# Designing a minibinder against an N6-adenine methyltransferase

The target was an N6-adenine methyltransferase from Chlorarachniophyceae.

Target sequence: MEGKESKKRNKFLLRTKEDGDLNQYWYSLNTIDAMVKEVMENAKVCAFLSTPSVYFSLPKKSELRTNSKVFDLDKRFKKDPGFVEYDFNKPDEIPKEIHGKFDYVVIDPPFITEEVLTLYAKAAKLLLQEEGKILISTLVENAAIVKKLYGGMPCKFQPSIPKLVYQYNFYTNYEASALKETNPEIAG

Starting binder sequence: MRKLTEEEKEELRKRFQEEYPEFYEEHKEELEEIFELGLTEEGQKKIRKLNDKMSEEAQKLLFEYLFR

Predicted structure:
């Protein structure tokens, strides 16, 4: 009983309401857990672009949590030592000291247009080491755009986002590990 | 990003008027802006602000047209 309650509880989801002015939509707990597993298996230093729910769900004592940074406009997170204020319209304002320092980026753009996806791709290019890994979440209809901009291919695991009535995919530029399994929350 | 044709906007308006008449009347200005803007960034911002007031079924109707 205690084990199930612990796995059902996520402090970020309990404490942090979605901010509509920032167009925030949180993933389900099950989806966050799958993303955390994927990143933990494949990253040593991760940049979380507009994905605070995943960053704050990393095990606090993990080397990954300590080495990683979260990039967001949401100033509720500004006290975290890994926080970087980030406006996706201004990727060139990302501090040059951290350019090329990340082996992995996670991206959850708040908007689905190609223009916004292009701006996030520029940010990812600035931040990633050579041969860096990318996990991006966006509309299933954006698959061609994601392939063009990120070299990303859809994962079998689709995100569950309770307040969205339309479907996203996860896309990676590498062969996913945890995200190669079907999401049990998505009917099929 | 795709914008609705005039015919699609008229059809969607008529469906909202028929299926969700009170909601359409109360939020007509916001809905008509969304019909015009579609899934542009500005349109998505307006949809987000209206989502908390819109039933899941009404949201599905809206996106049925926006994703055509």
């Amino acid at each position: 009983m205690e084990g199930k309650e612990s796995k059902k509880r996520n402090k970020f989801l309990l404490r942090t309401k979605e901010d509509g002015d920032l167009n925030q939509y949180w993933y389900s707990l099950n989806t966050i857990d799958a993303m955390v597993k994927e990143v933990m298996e494949n990253a040593k230093v991760c940049a979380f672009l507009s994905t605070p729910s995943v960053y704050f769900s990393l095990p606090k004592k993990s080397e990954l949590r300590t080495n990683s940074k979260v990039f967001d406009l949401d100033k509720r997170f500004k006290k975290d030592p890994g926080f970087v204020e980030y406006d996706f319209n201004k990727p060139d304002e990302i501090p040059k000291e951290i350019h090329g320092k990340f082996d992995y980026v996670v991206i959850d753009p708040p908007f689905i247009t190609e223009e916004v996806l292009t701006l996030y791709a520029k940010a990812a290019k600035l931040l990633l080491q050579e041969e860096g890994k990318i996990l991006i979440s966006t509309l299933v209809e954006n698959a061609a755009i994601v392939k063009k901009l990120y070299g990303g291919m859809p994962c079998k695991f689709q995100p569950s986002i309770p307040k969205l009535v339309y479907q996203y995919n996860f896309y990676t530029n590498y062969e996913a590990s945890a995200l190669k399994e079907t999401n049990p929350e998505i009917a099929g | 990003m795709r914008k609705l044709t005039e015919e699609e906007k008229e059809e969607l308006r008529k469906r909202f008027q028929e299926e969700y008449p009170e909601f359409y009347e109360e939020h007509k200005e916001e809905l008509e802006e969304i019909f015009e803007l579609g899934l542009t960034e500005e349109g998505q911002k307006k949809i987000r602000k209206l989502n908390d007031k819109m039933s899941e079924e009404a949201q599905k109707l809206l996106f049925e047209y926006l994703f055509r």

Every structure and every effect on binding described here was predicted by computation, not measured.

## Helix 3 and the target's F111 loop

The first variant, K45R in the binder's third helix, was predicted to boost binding. Lysine had rested against the target's F111; arginine kept that contact and added a hydrogen bond to the backbone of target D21. Its longer reach probably let it engage both loops, and this variant became the incumbent, the best design so far.

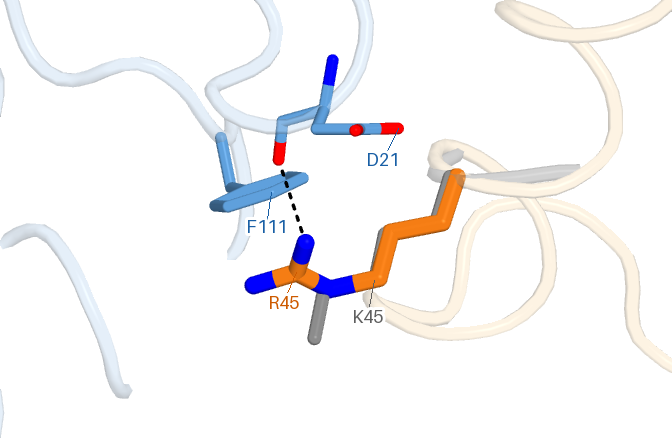
The K45R swap beside D21 and F111, with the old side chain gray, the new one orange and target residues blue. These views use one predicted model apiece and draw its polar contacts as dashes; the text counts only contacts that most of the models share.

Pairing E41Q in helix 3 with F63M in helix 4 was predicted to diminish binding. Glutamine extended position 41's contacts from target F111 to F88 and V116, while methionine lay against target V165 and Y166 as phenylalanine had. Elsewhere, binder D52 formed a salt bridge with target K163, but binder R48 also approached that positive charge. Neither swap could be blamed individually, and both were dropped.

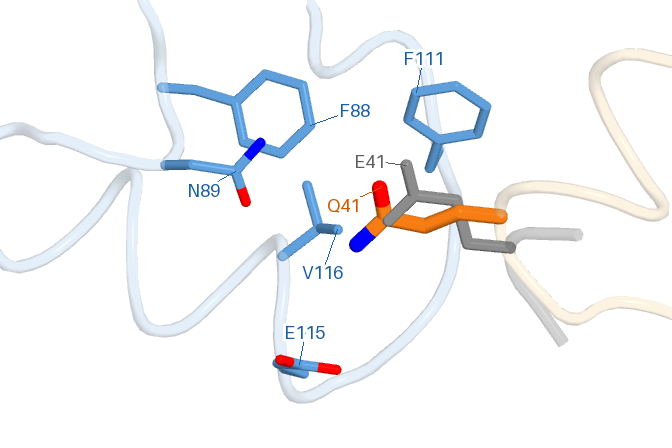
E41Q among target residues F88, F111 and V116.

E41A alone was predicted to diminish binding sharply. Glutamate had leaned on target F111, whereas the alanine variant could not be placed on the target with confidence. A methyl group may have been too small to cover the ring.

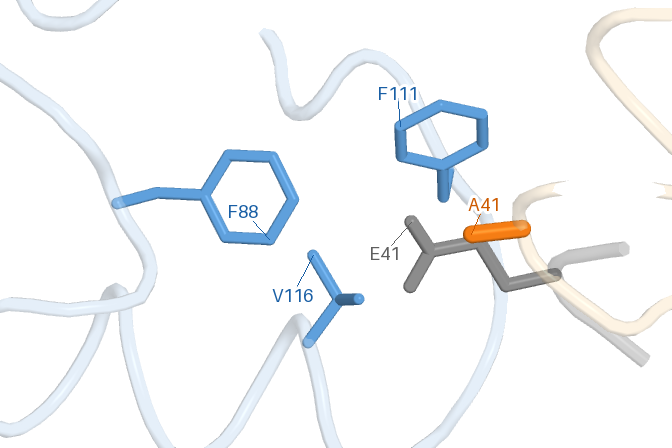
Position 41 in the E41A swap, with target F88, F111 and V116.

Combining L39V, in the loop before helix 3, with Q44F left predicted binding essentially unchanged. Valine only grazed target I112, where leucine had packed. Phenylalanine preserved position 44's contacts with target F111 and I112 but gave up glutamine's hydrogen bond to the I112 backbone. Added nonpolar surface may have offset these losses; the incumbent stayed.

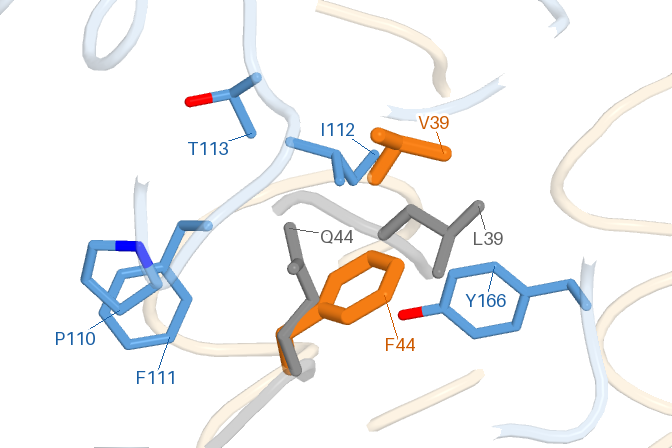
Q44F and L39V near the target's F111, I112 and T113.

## Helix 3 and the region around target Y25

N51W, further along helix 3, was predicted to diminish binding. Asparagine had hydrogen-bonded to target Y25. Tryptophan instead lay against target K163 and V165 and bonded to the K163 backbone, while binder D52 gained a salt bridge to that lysine. These additions apparently did not make up for leaving Y25.

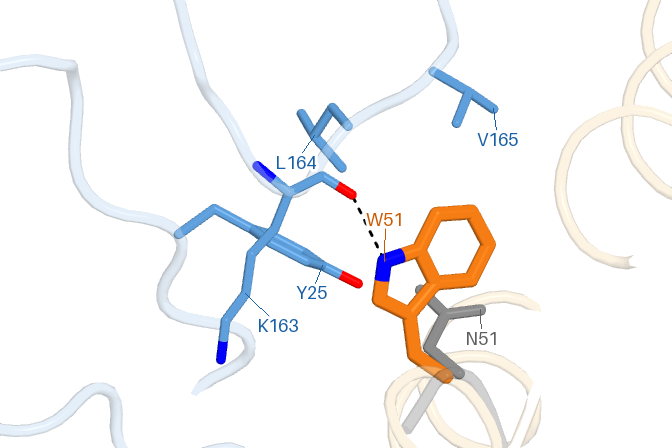
N51W with target residues Y25, K163 and V165.

A steep fall in binding was predicted for L39I with R48M. In the incumbent, L39 touched target I112, and R48 in helix 3 formed a salt bridge with target E18, packed against G20 and Y25, and hydrogen-bonded to the Q24 backbone. The variant yielded no reliable binding arrangement. Methionine offers neither arginine's charge nor its hydrogen-bond donors, a plausible cause, although L39I may have contributed.

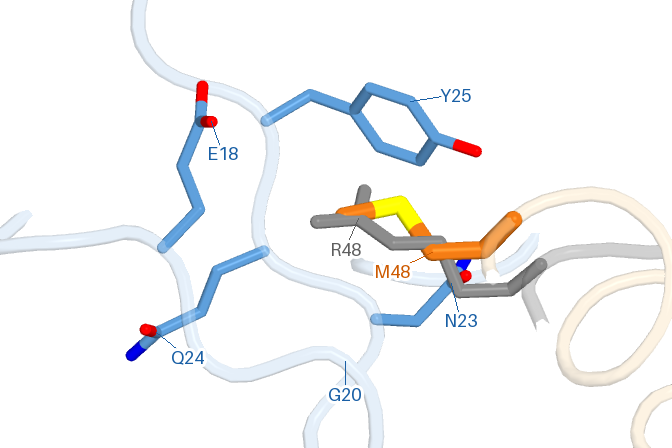
The site of R48M, with target E18, G20, Q24 and Y25.

## The two ends of the interface

F67H, near the end of helix 4, made no appreciable difference to predicted binding. Histidine touched target E141 instead of L139 and Y166. Meanwhile binder F63 exchanged its contact with target V165 for one with L139, perhaps compensating. The swap was not retained.

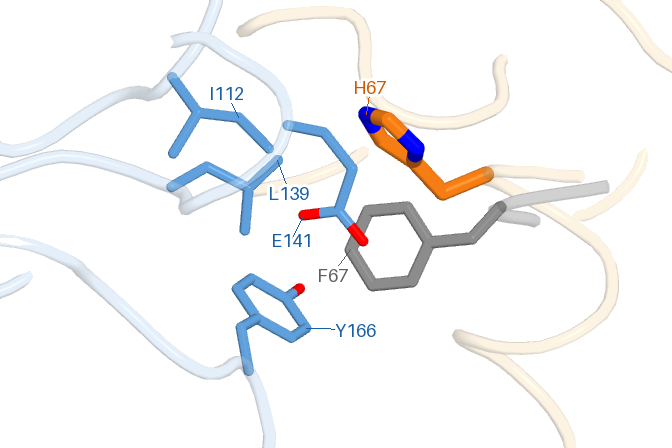
F67H alongside target L139, E141 and Y166.

Back in helix 3, E41V was predicted to boost binding. Valine packed against target F111 just as glutamate had, so the contacts alone did not explain the gain. A branched, uncharged side chain may suit the ring better than a carboxylate while supplying bulk that alanine lacked. The new incumbent carried V41 and R45.

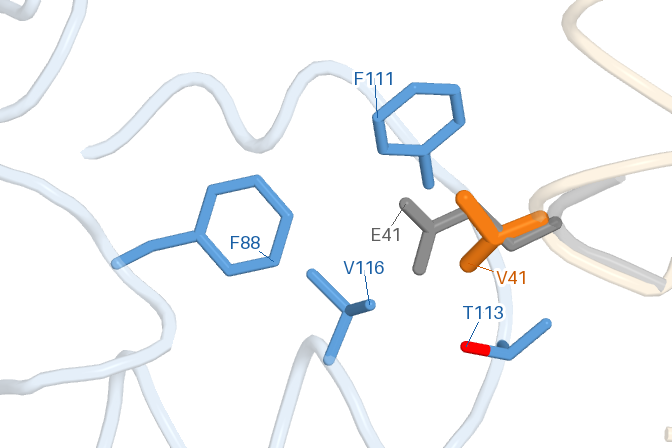
E41V beside the target's F88, F111 and V116.

Together, R48G and F67Y were predicted to diminish binding greatly. Glycine merely brushed target N23 and Y25, losing arginine's salt bridge and hydrogen bond, and it also tends to destabilize helices. Tyrosine kept target L139 but traded Y166 for I112. Since position 67 had tolerated histidine, R48G seemed the likelier cause.

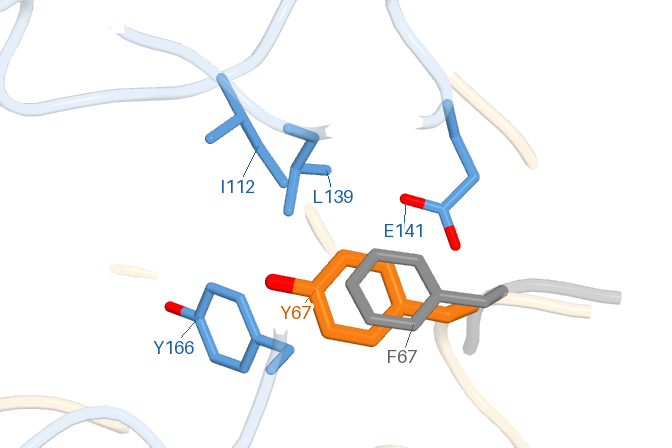
F67Y with target I112, L139 and Y166.

## Helix 4 and the target's P162–Y166 loop

Two helix 4 swaps, E56K and F67L, were jointly predicted to boost binding. Glutamate had scarcely reached target V165; lysine packed against it and donated a hydrogen bond to the P162 backbone, which a carboxylate cannot do. Leucine maintained phenylalanine's contacts with target L139 and Y166. The new bond was a plausible source of the gain, but neither swap was isolated, and both entered the incumbent.

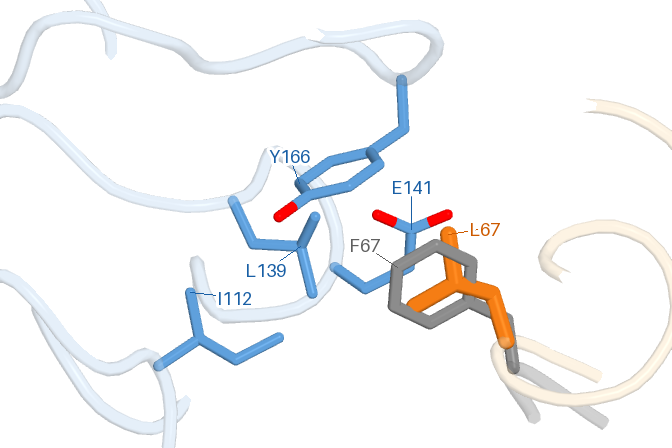
F67L near target residues L139 and Y166.

The model predicted that K56I with F63G would diminish binding. Isoleucine still met target V165 but could not bond to the P162 backbone. Glycine removed the ring that had covered target V165 and Y166, leaving only marginal contact with the latter. Either loss could have mattered, and neither swap was kept.

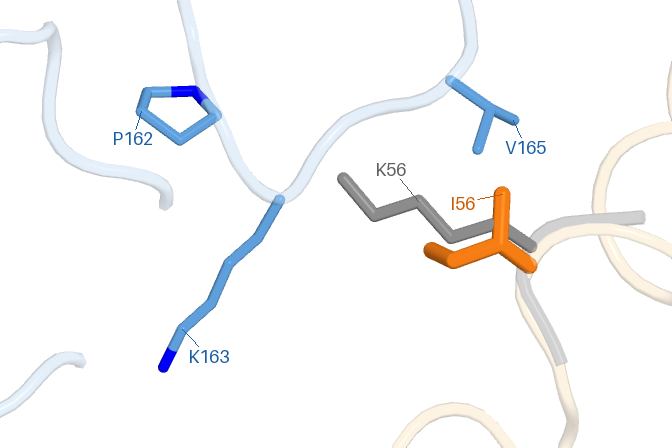
K56I next to the target's P162, K163 and V165.

## The flanking target loops

R48F combined with K56Q was predicted to diminish binding markedly. Phenylalanine lay against target D19, G20, N23 and Y25, but lacked arginine's polar links to E18 and Q24. Glutamine retained contact with target V165 while losing the bond to P162. Packing alone appeared insufficient to replace polar interactions at these two sites.

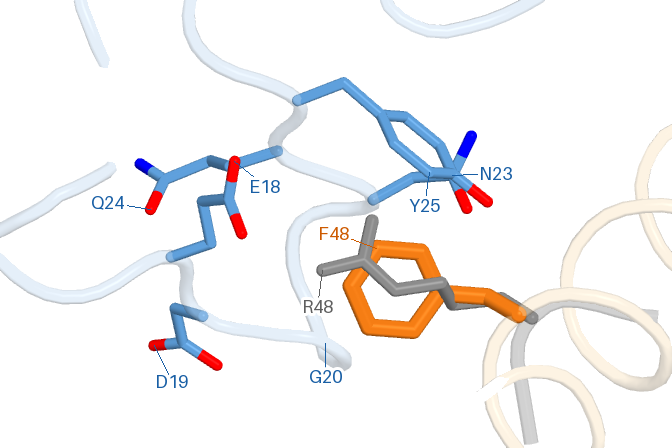
R48F amid target E18, D19, G20, N23, Q24 and Y25.

For M1F with R48Q, the prediction was a large drop in binding. The binder's N-terminal residue shifted from target T113 to I112 and L139. Glutamine preserved position 48's contacts with target G20 and Y25 and its bond to the Q24 backbone, but lost the E18 salt bridge. This suggested that arginine's charge or reach mattered, though M1F confounded the comparison.

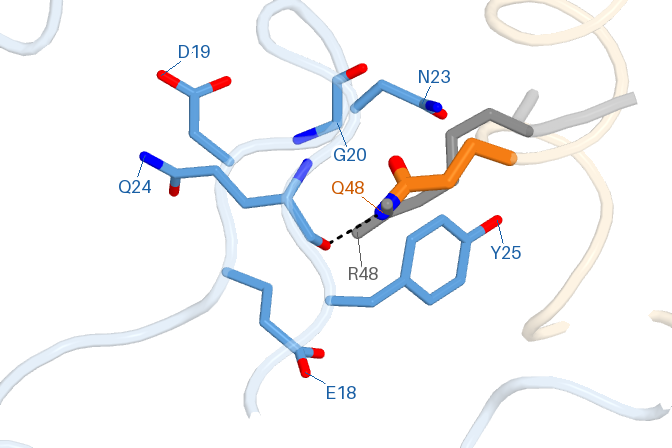
R48Q with the target's E18, G20, Q24 and Y25.

The variant carrying R45K and L67V was predicted to diminish binding. Lysine stayed against target F111 but lost the bond to the D21 backbone, undoing the earlier favorable swap. The shorter valine left target L139 and Y166 for E141. The reversal may have sufficed to explain the decline, and the incumbent stood.

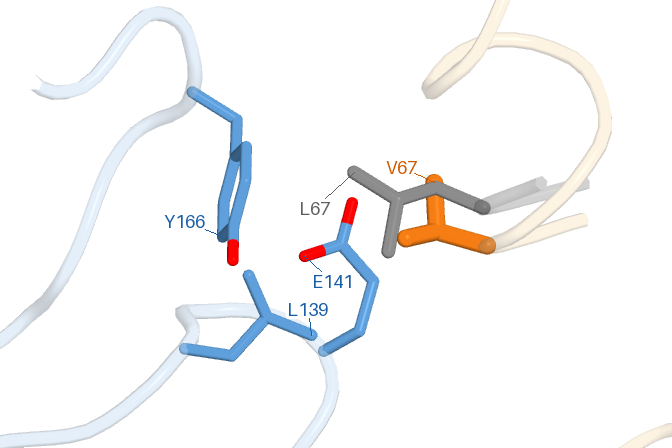
L67V beside target L139, E141 and Y166.

R48Q, this time with L67F, was predicted to diminish binding severely. Phenylalanine touched target L139 and Y166 as leucine had. Glutamine kept the bond to target Q24 but lost E18 and G20. Nearby, binder R45 released the target's D21 backbone, while binder K49 formed a salt bridge with that aspartate. Because F67 had been present in earlier incumbents, suspicion fell mainly on R48Q.

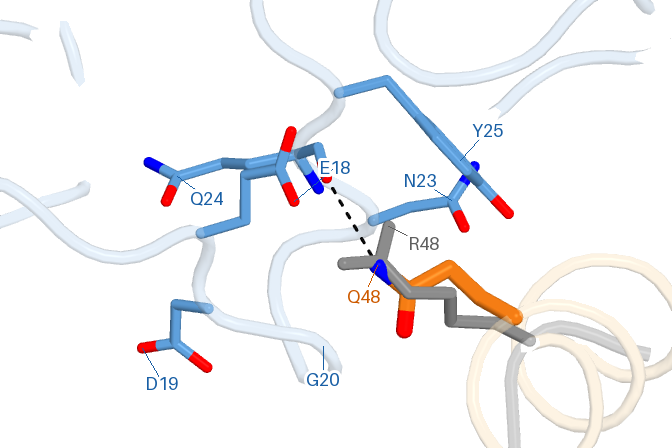
The R48Q swap facing target E18, G20, N23, Q24 and Y25.

## The middle of the interface

N51E in helix 3 and K60R in helix 4 were together predicted to boost binding. The longer glutamate kept the hydrogen bond to target Y25 and also packed against it, while arginine rested on target V165 as lysine had. Binder K56 gained a bond to the target's K163 backbone, although binder R48 came near that lysine's like charge. Fuller engagement of Y25 may have helped, but the credit could not be divided. Both swaps joined the incumbent.

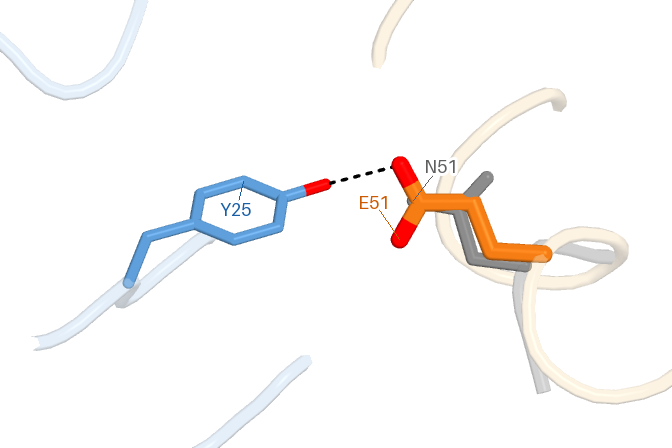
N51E next to target Y25.

Q44K in helix 3 was predicted to diminish binding drastically. Glutamine had packed against target F111 and I112 and bonded to the I112 backbone; with lysine, no dependable complex emerged. Since the variant containing F44 had tolerated losing that bond, placing a positive charge among nonpolar residues was the more likely problem.

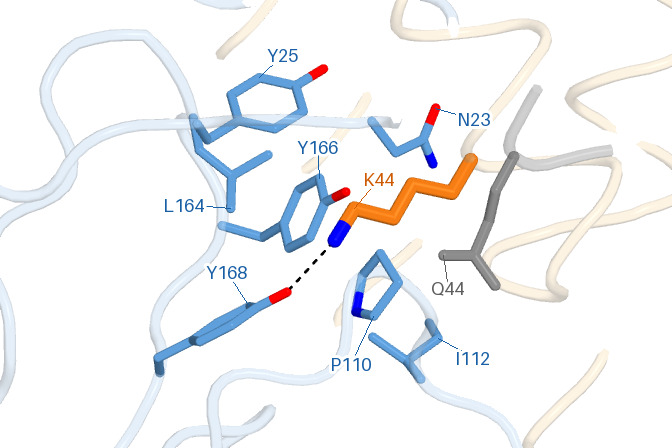
The Q44K site, with target residues including Y25, P110, I112 and Y166.

## What the target wants from a binder

The best design overall carried E41V, K45R, N51E, E56K, K60R and F67L. Its interface was modelled with confidence, and it was predicted to bind far better than the starting design.

Final binder sequence: MRKLTEEEKEELRKRFQEEYPEFYEEHKEELEEIFELGLTVEGQRKIRKLEDKMSKEAQRLLFEYLLR

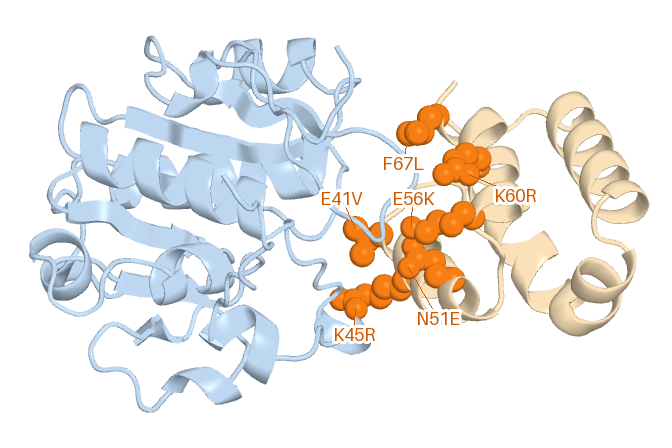
The final complex, with the target pale blue, the binder pale orange and side chains differing from the start as orange spheres.

Around target F111 and I112, the predictions favor valine at binder position 41, an uncharged side chain such as glutamine at 44, and arginine at 45 to reach the D21 backbone. They disfavor alanine at 41 and lysine at 44.

Along target G20 to Y25, they favor arginine at binder position 48. Every variant replacing it fared far worse, although each carried a second swap. In the final model it bonded to target N23 and the Q24 backbone without the E18 salt bridge, so its value probably extends beyond that pairing. Binder position 51 appears to need a polar partner for target Y25, such as glutamate, rather than bulky tryptophan.

Along target P162 to Y166, the predictions favor lysine at binder position 56 for backbone hydrogen bonds, with Q59, R60 and F63 covering target V165 and F63 also meeting Y166. This support came from paired swaps, and Q59 was never varied. Binder position 67 appears more permissive, with leucine or phenylalanine covering target L139 and Y166. Overall, the predictions favor nonpolar packing combined with long side chains that bond to the target's loop backbones, and disfavor giving up those bonds for packing alone.